The target is a hexapeptide repeat-containing transferase from Actinomycetota.

Target sequence: MFRTDPEHAPAPTQDRTVIHSRTPESRAAYAEIRRAWEILGRLNALPPGDFDAMRALLGELTGQELDPSVRVLPPFHTDGGRNLRFGRNVFVNHGCTAMDLGGIDIGDDVMIGPNVHLISSGHPLDPATRRSQITTAPVRVGRGVWIAAGAMVLQGVTIGDDAVVAAGAVVTKSVPPRTLVAGVPARAIRAL

Starting binder: FIDNPEDDTPEEAAKLNAETAKLLIKKIKSGKASPRQRRNSAETLELVLGYYAKAMAKIARKQ

A model of the two together, with the target as the first chain:
């Protein structure tokens, strides 16, 4: 029987929390999302390379005073935006989506390729509750991670520091530090 | 989204937005909220109170 190295083991994938329709919680979330539509419209209309304006609008969206090193290329999309946090020296290429209702933390020195989806929300698989509930669980992207073009990261996943998510991967489970994952569903390819 | 507030009657909208405002006021007053959480809740409260007022205006026009 082989023992895993605790320092190389992935963080646990987080359990889901439920928001029920027609509650104060769901209405507050909807109000946040409507607020975000106007801000994202202005962000996505910016001239190319206007990073000072980009950071100002992204700061309004997230409620975070962003580090001057943060660069996000439009178009960019979120849920409400206030559950999205950026570290220092983060680059996000164009066409990315951060569905942040369940929380999204992006660590320092992260590079995100074009058309990447970070998804902290979903619905129950059970048809009886699917339309009346939202499931949420945080997405955490560790320091120095690279998420390549077209990858998707699902709710509750933590990507360990310095890991690489290959282009087009669908990450359904947490990723150990310093690990290359690829495929649908993503699997470990090798240590880095 | 799981809610479609556009399908609410004005009375349903008023009731739920009032309940939502109460939740947000509680969060602002809790003493456990961070400054960021308080600011965020206050801004959302402003939006929700606006939705409440629109619902009440519709109720008034029906009479």
């Amino acid at each position: 029987m082989f023992r895993t190295d605790p320092e190389h083991a992935p963080a646990p994938t987080q359990d889901r929390t439920v928001i029920h329709s027609r509650t104060p919680e769901s209405r507050a979330a909807y109000a946040e999302i409507r607020r975000a539509w106007e801000i994202l419209g202005r962000l996505n209309a910016l001239p190319p390379g206007d990073f000072d304006a980009m950071r100002a609008l992204l700061g309004e969206l997230t409620g975070q005073e962003l580090d001057p090193s943060v660069r996000v290329l439009p178009p960019f999309h979120t849920d409400g935006g206030r559950n999205l946090r950026f570290g220092r020296n983060v680059f996000v290429n164009h066409g990315c989506t951060a569905m942040d209702l369940g929380g999204i933390d992006i660590g320092d020195d992260v590079m995100i390729g074009p058309n990447v989806h970070l998804i902290s929300s979903g619905h129950p698989l059970d048809p009886a509750t699917r339309r009346s509930q939202i499931t949420t669980a945080p997405v955490r992207v560790g320091r120095g991670v690279w998420i390549a073009a077209g990858a998707m990261v699902l709710q509750g996943v933590t990507i360990g520091d310095d890991a690489v998510v290959a282009a087009g991967a669908v990450v359904t489970k947490s990723v150990p530090p310093r690990t290359l994952v690829a495929g649908v569903p993503a699997r470990a390819i090798r240590a880095l | 989204f799981i809610d479609n507030p556009e399908d609410d009657t004005p009375e349903e909208a008023a009731k739920l937005n009032a309940e939502t405002a109460k939740l947000l006021i509680k969060k602002i007053k809790s003493g456990k909220a961070s400054p960021r959480q308080r600011r965020n809740s206050a801004e959302t409260l402003e939006l929700v109170l606006g939705y409440y007022a629109k619902a009440m205006a519709k109720i008034a026009r029906k009479q």

All structures and outcomes here are computed predictions, and none has been checked by experiment.

The first design makes the substitution p.Glu12Trp in the binder's first helix, where the glutamate only grazes target Arg22. It ranks lower than the start, which remains the working design. The tryptophan has no reliable modelled position, so the cause is unclear, though losing a negative charge near an arginine may contribute.

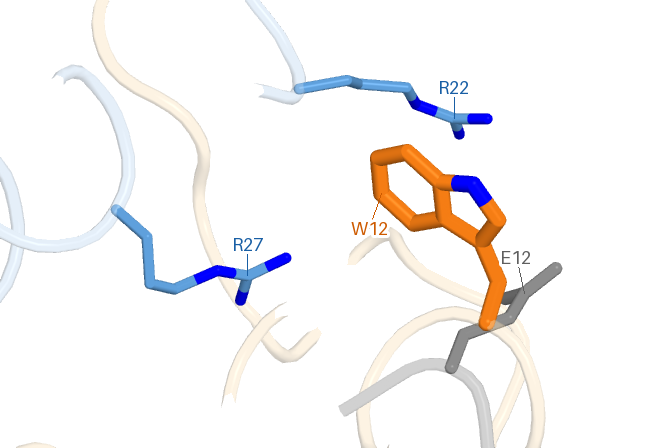
The p.Glu12Trp substitution near target Arg22 and Arg27, with the old side chain in gray, the new one in orange and target residues in blue. The close-ups each come from a single predicted structure, whose polar contacts are dashed; the text follows the consensus of the predictions, so the two can differ.

In the second helix, p.Arg36Met replaces an arginine that hydrogen bonds to the backbone of target Thr62 but lies near the like-charged Arg85. Predicted binding is essentially unchanged, and Arg36 stays. Methionine just brushes target Gly63, so relief from charge repulsion may offset the lost bond.

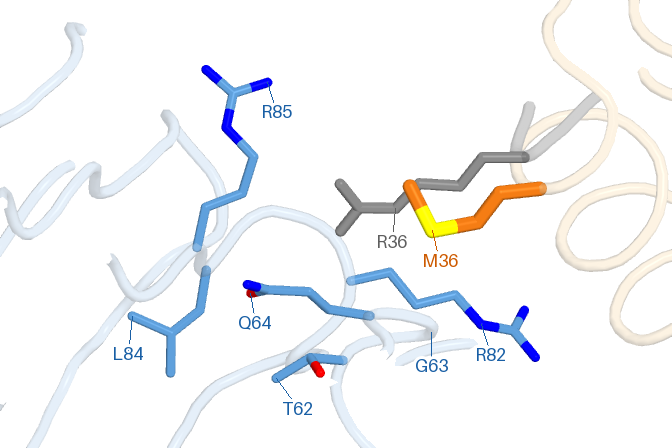
The p.Arg36Met substitution with target Thr62, Gly63, Arg82 and Arg85.

Binder Asn40, one turn along, rests against target Arg82 and makes a backbone hydrogen bond to it. With p.Asn40Asp, the design ranks about level and is not adopted. Aspartate keeps both contacts and adds a salt bridge to Arg82. That may be worth little because binder Glu43 already pairs with this arginine.

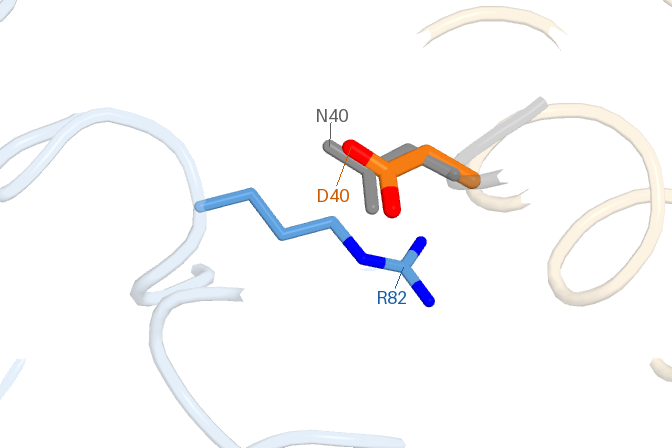
The p.Asn40Asp substitution beside target Arg82.

The next design combines p.Leu23Trp, at a first-helix leucine lying against target Pro24 and Glu25, with p.Asn40Arg, at the asparagine beside target Arg82. Predicted binding is stronger, and this becomes the working design. Trp23 covers the same two residues, while Arg40 lies along Arg82 and hydrogen bonds to its backbone and to target Asn83. A broader ring and a longer polar reach could each outweigh the few contacts lost elsewhere, but their effects cannot be separated.

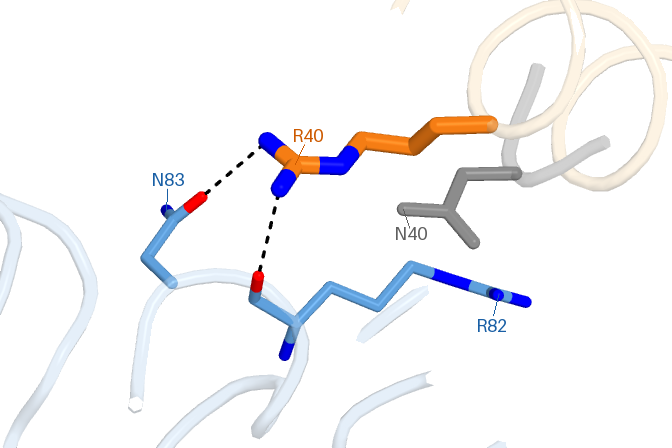
The p.Asn40Arg substitution with target Arg82 and Asn83.

Binder Ile2, in the N-terminal loop, nestles between two target stretches, Ile19 to Ser21 and Ser132 to Ile134, whereas Ser41 in the second helix has no stable contact. Together, p.Ile2Tyr and p.Ser41Asn are disfavored by the calculation and dropped. Tyr2 touches only target Arg131, Asn41 finds no partner, and binder Asp3 loses its hydrogen bonds to target Arg22 and Ser26. A poorly fitting tyrosine is the likelier cause, although the pairing leaves that uncertain.

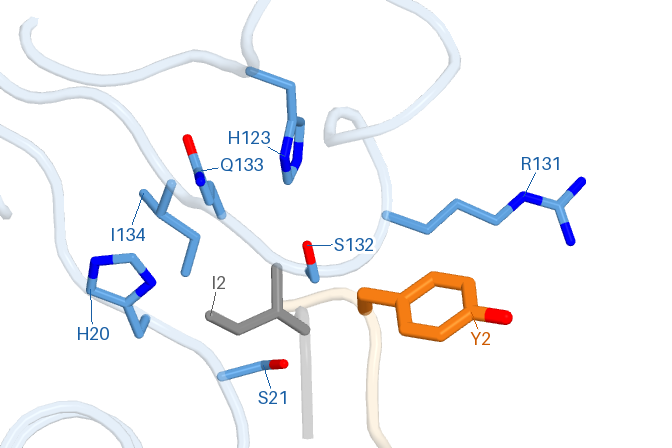
The p.Ile2Tyr substitution among target His20, Ser21 and Arg131 to Ile134.

The substitution p.Val48Trp enlarges a second-helix residue that barely reaches target Ala31. It ranks far lower, so valine stays. The ring meets target Arg27 and Ala28, and binder Asp3 gains a salt bridge to Arg27, but binder Phe1 loses target Ser26, Ala29 and Ile134. Added bulk here may shift the binder and unseat its N-terminus.

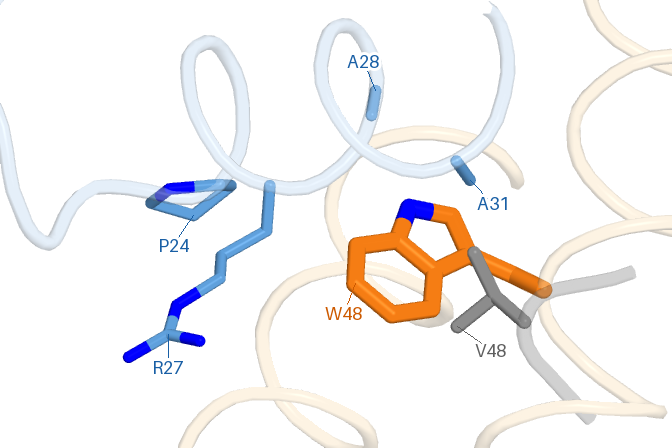
The p.Val48Trp substitution with target Pro24, Arg27, Ala28 and Ala31.

Binder Phe1 normally contacts those three residues plus target Tyr30 and Ile33, next to Ile2 in its niche. Changing both, with p.Phe1Met and p.Ile2Phe, is expected to hurt, and neither is kept. Met1 retains only Tyr30, and Phe2 touches only target His123. Both are still hydrophobic, which suggests that shape matters here, though either could be responsible.

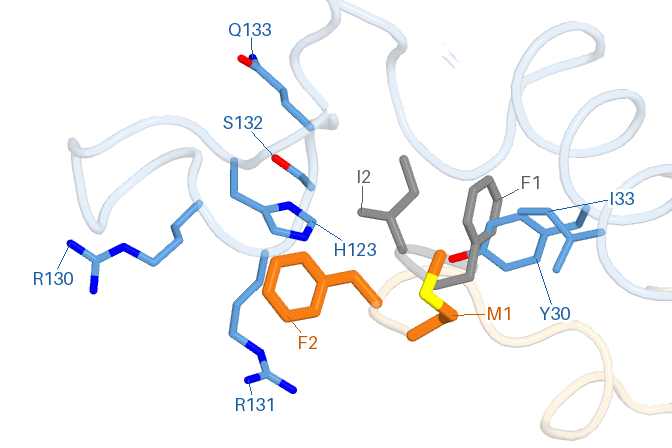
The p.Phe1Met and p.Ile2Phe substitutions with target Tyr30, Ile33, His123 and Arg130 to Gln133.

Further along the loop, p.Glu6Asp shortens a glutamate that leans on target Tyr30 and hydrogen bonds to it. Predicted binding is weaker, so Glu6 remains. Aspartate makes no lasting contact, and binder Pro5 slips off target Arg27. The charge is the same, so the missing reach is the probable cause.

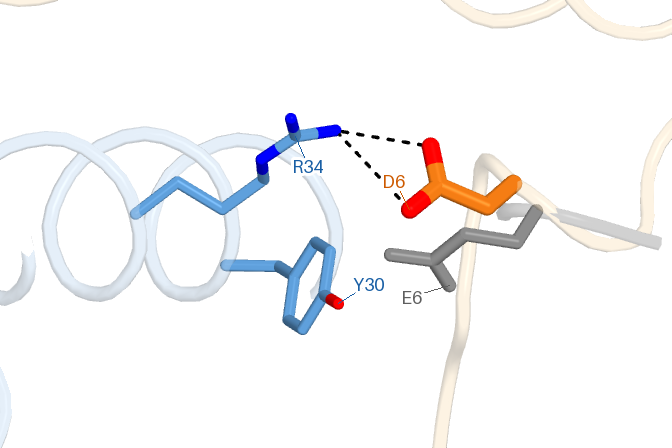
The p.Glu6Asp substitution near target Tyr30 and Arg34.

A single substitution, p.Ile2Met, returns to the isoleucine held between the target's Ser21 and Ile134 stretches. The design ranks lower and is set aside. Methionine contacts only target His123, and binder Phe1 loses target Ser26. Tyrosine, phenylalanine and methionine all give up the original contacts, suggesting that the site suits isoleucine's compact, branched shape.

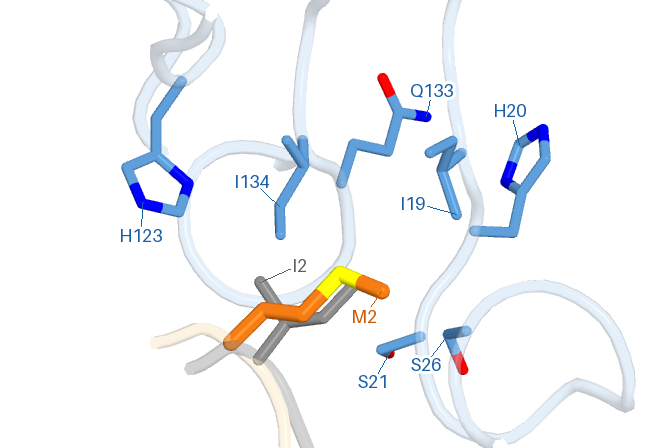
The p.Ile2Met substitution with target Ile19 to Ser21, His123, Gln133 and Ile134.

In the second helix, binder Leu47 sits against target Ala31 and Arg35. The calculation favors p.Leu47Arg, which joins the working design. Arginine still lies along Arg35 and adds a salt bridge to target Glu38. Its long stem probably stands in for leucine while its tip reaches a new partner. Elsewhere, some loop contacts go, but binder Trp23 picks up target Ala28 and Asp3 pairs with target Arg27.

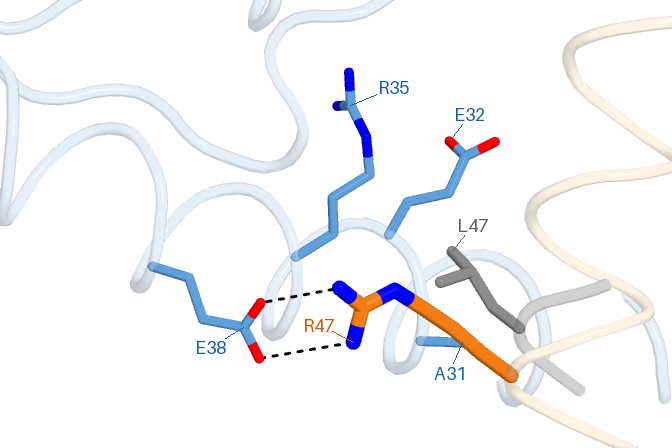
The p.Leu47Arg substitution with target Ala31, Glu32, Arg35 and Glu38.

Besides that salt bridge, binder Asp3 hydrogen bonds to target Ser26 and the backbone of Arg22. Removing its charge with p.Asp3Asn weakens predicted binding, and the aspartate is retained. Asparagine trades all three interactions for contact and a hydrogen bond with target Ser21, while binder Phe1 and Ile2 each lose some packing. Since the two side chains are similar in size, the charge seems to hold the loop in place.

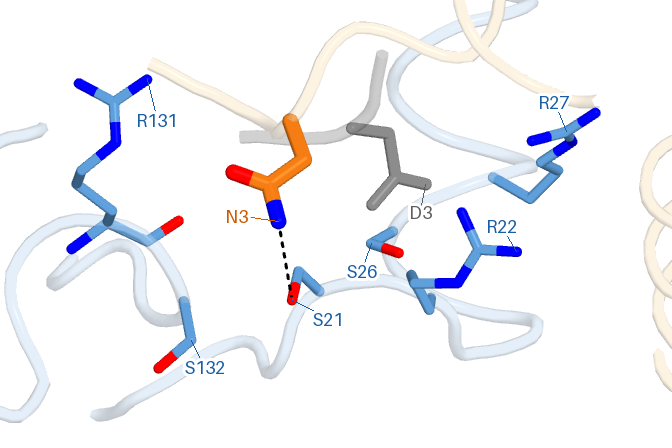
The p.Asp3Asn substitution with target Ser21, Arg22, Ser26 and Arg27.

Another design pairs p.Pro5Asp, at a loop proline resting on target Tyr30, with p.Thr44Ser, at a second-helix threonine that touches target Ala28 and Glu32 and hydrogen bonds to the latter. It is disfavored, leaving the working design as it was. Asp5 forms a salt bridge with target Arg34, but Ser44 only skims the threonine's partners. Losing proline's rigidity, threonine's snug fit or both could explain the result.

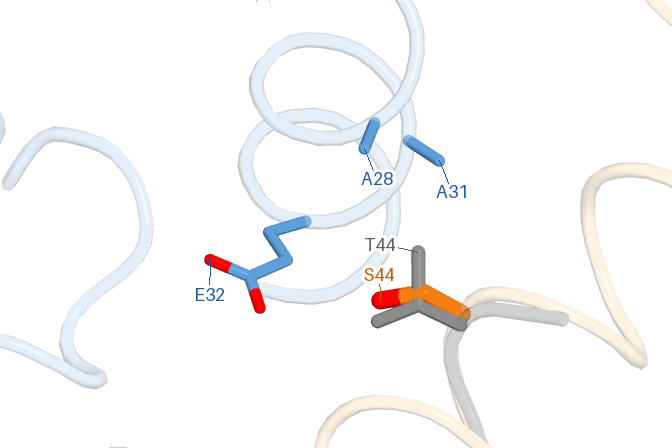
The p.Thr44Ser substitution with target Ala28, Ala31 and Glu32.

With p.Asp3Tyr, an aromatic ring replaces the aspartate linking target Arg22, Ser26 and Arg27. This ranks lower and is not carried forward. Tyrosine lies against Arg22 and hydrogen bonds to Arg27, but the salt bridge is gone and binder Ile2 leaves target Ile19 to Ser21. As with asparagine, a neutral residue appears unable to do the same job.

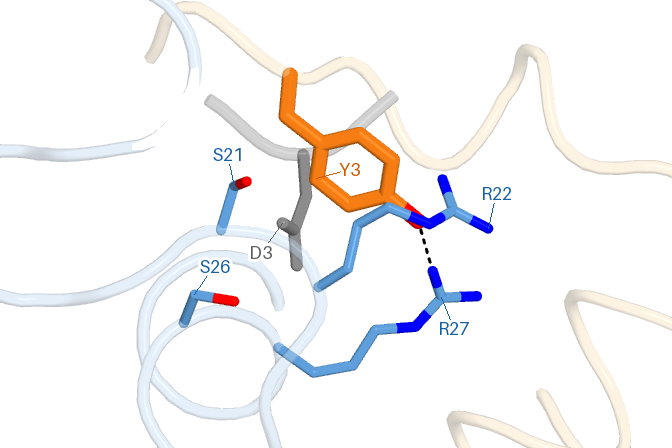
The p.Asp3Tyr substitution with target Ser21, Arg22, Ser26 and Arg27.

In the current working design, binder Arg36 hydrogen bonds to the backbones of target Thr62, Gly63 and Arg82. Under p.Arg36Val, predicted binding is much weaker, so arginine stays. Valine makes no consistent contact, and binder Arg40 loses a salt bridge to target Glu32. Methionine may have been tolerated because it is longer and better suited to a helix, but it also replaced an arginine that then made fewer bonds.

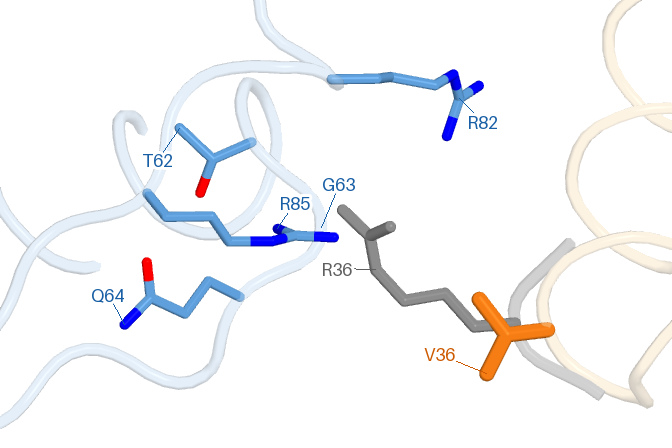
The p.Arg36Val substitution with target Thr62, Gly63, Arg82 and Arg85.

The substitution p.Asp8Glu lengthens a loop residue that forms salt bridges with target Arg22 and Arg27. It is expected to help and enters the working design. Glutamate keeps only the Arg27 bridge, while binder Asn17 gains a hydrogen bond to Arg27, and binder Arg47 and Tyr51 gain target Ala31 and Tyr30, respectively. Its own contacts do not explain the gain, but the extra length may let the helices settle more closely.

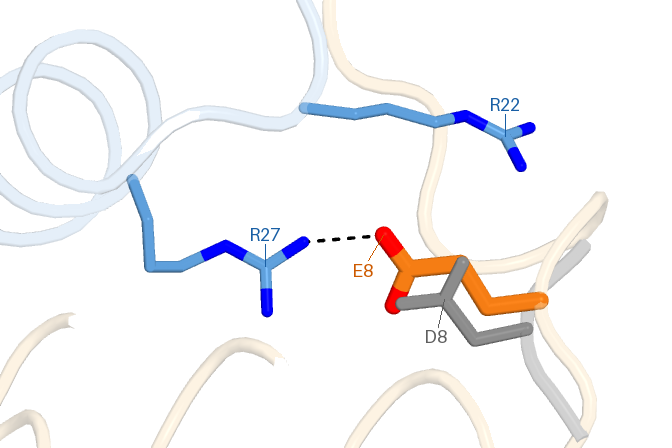
The p.Asp8Glu substitution with target Arg22 and Arg27.

In the first helix, p.Leu24Val trims a leucine that lightly touches target Ala28. The design ranks lower, and leucine is kept. Valine has no persistent target contact, and binder Thr44 loses its packing against target Glu32. Leucine may support the arrangement of the binder's helices more than the interface itself.

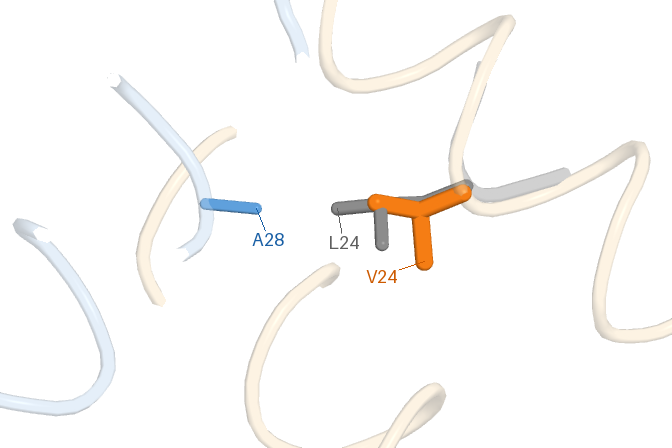
The p.Leu24Val substitution near target Ala28.

The best design overall carries p.Asp8Glu, p.Leu23Trp, p.Asn40Arg and p.Leu47Arg. It ranks far higher than the start, and its interface is predicted with confidence.

Final binder: FIDNPEDETPEEAAKLNAETAKWLIKKIKSGKASPRQRRRSAETLERVLGYYAKAMAKIARKQ

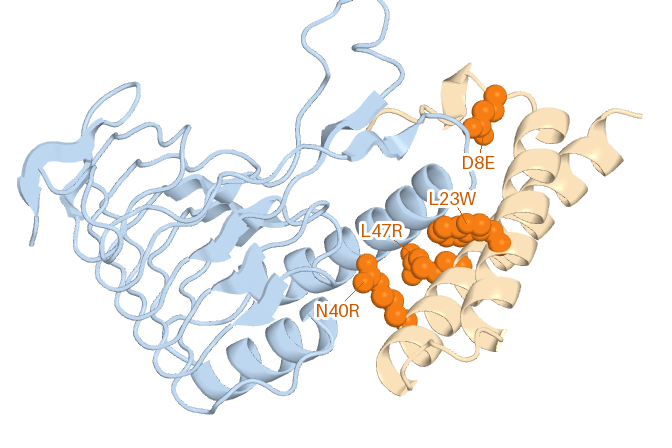
The final complex, with the target in pale blue, the binder in pale orange and the side chains that differ from the start as orange spheres.

For this target, the predictions favor a binder whose N-terminal loop fits closely: Phe1 against target Tyr30, Ile33 and Ile134, and a compact, branched Ile2 by target Ser21 and Gln133. They favor acidic side chains at binder positions 3 and 8 facing target Arg27, with glutamate's length at 6 and 8.

On the helices, they favor Trp23 over target Pro24 and Glu25 together with Arg40 reaching target Glu32 and Asn83, although these were only tried as a pair. Binder position 36 suits a long side chain near the target's Thr62 backbone, and position 47 suits an arginine that reaches target Glu38. Binder Glu43 and Thr44 supply polar contacts to target Arg82 and Glu32, respectively.

The calculation argues against tryptophan at binder positions 12 and 48, valine at 24 and 36, a neutral residue at 3, and longer or aromatic residues at 2. A new salt bridge alone does not guarantee a predicted gain, especially if existing contacts are lost along the way.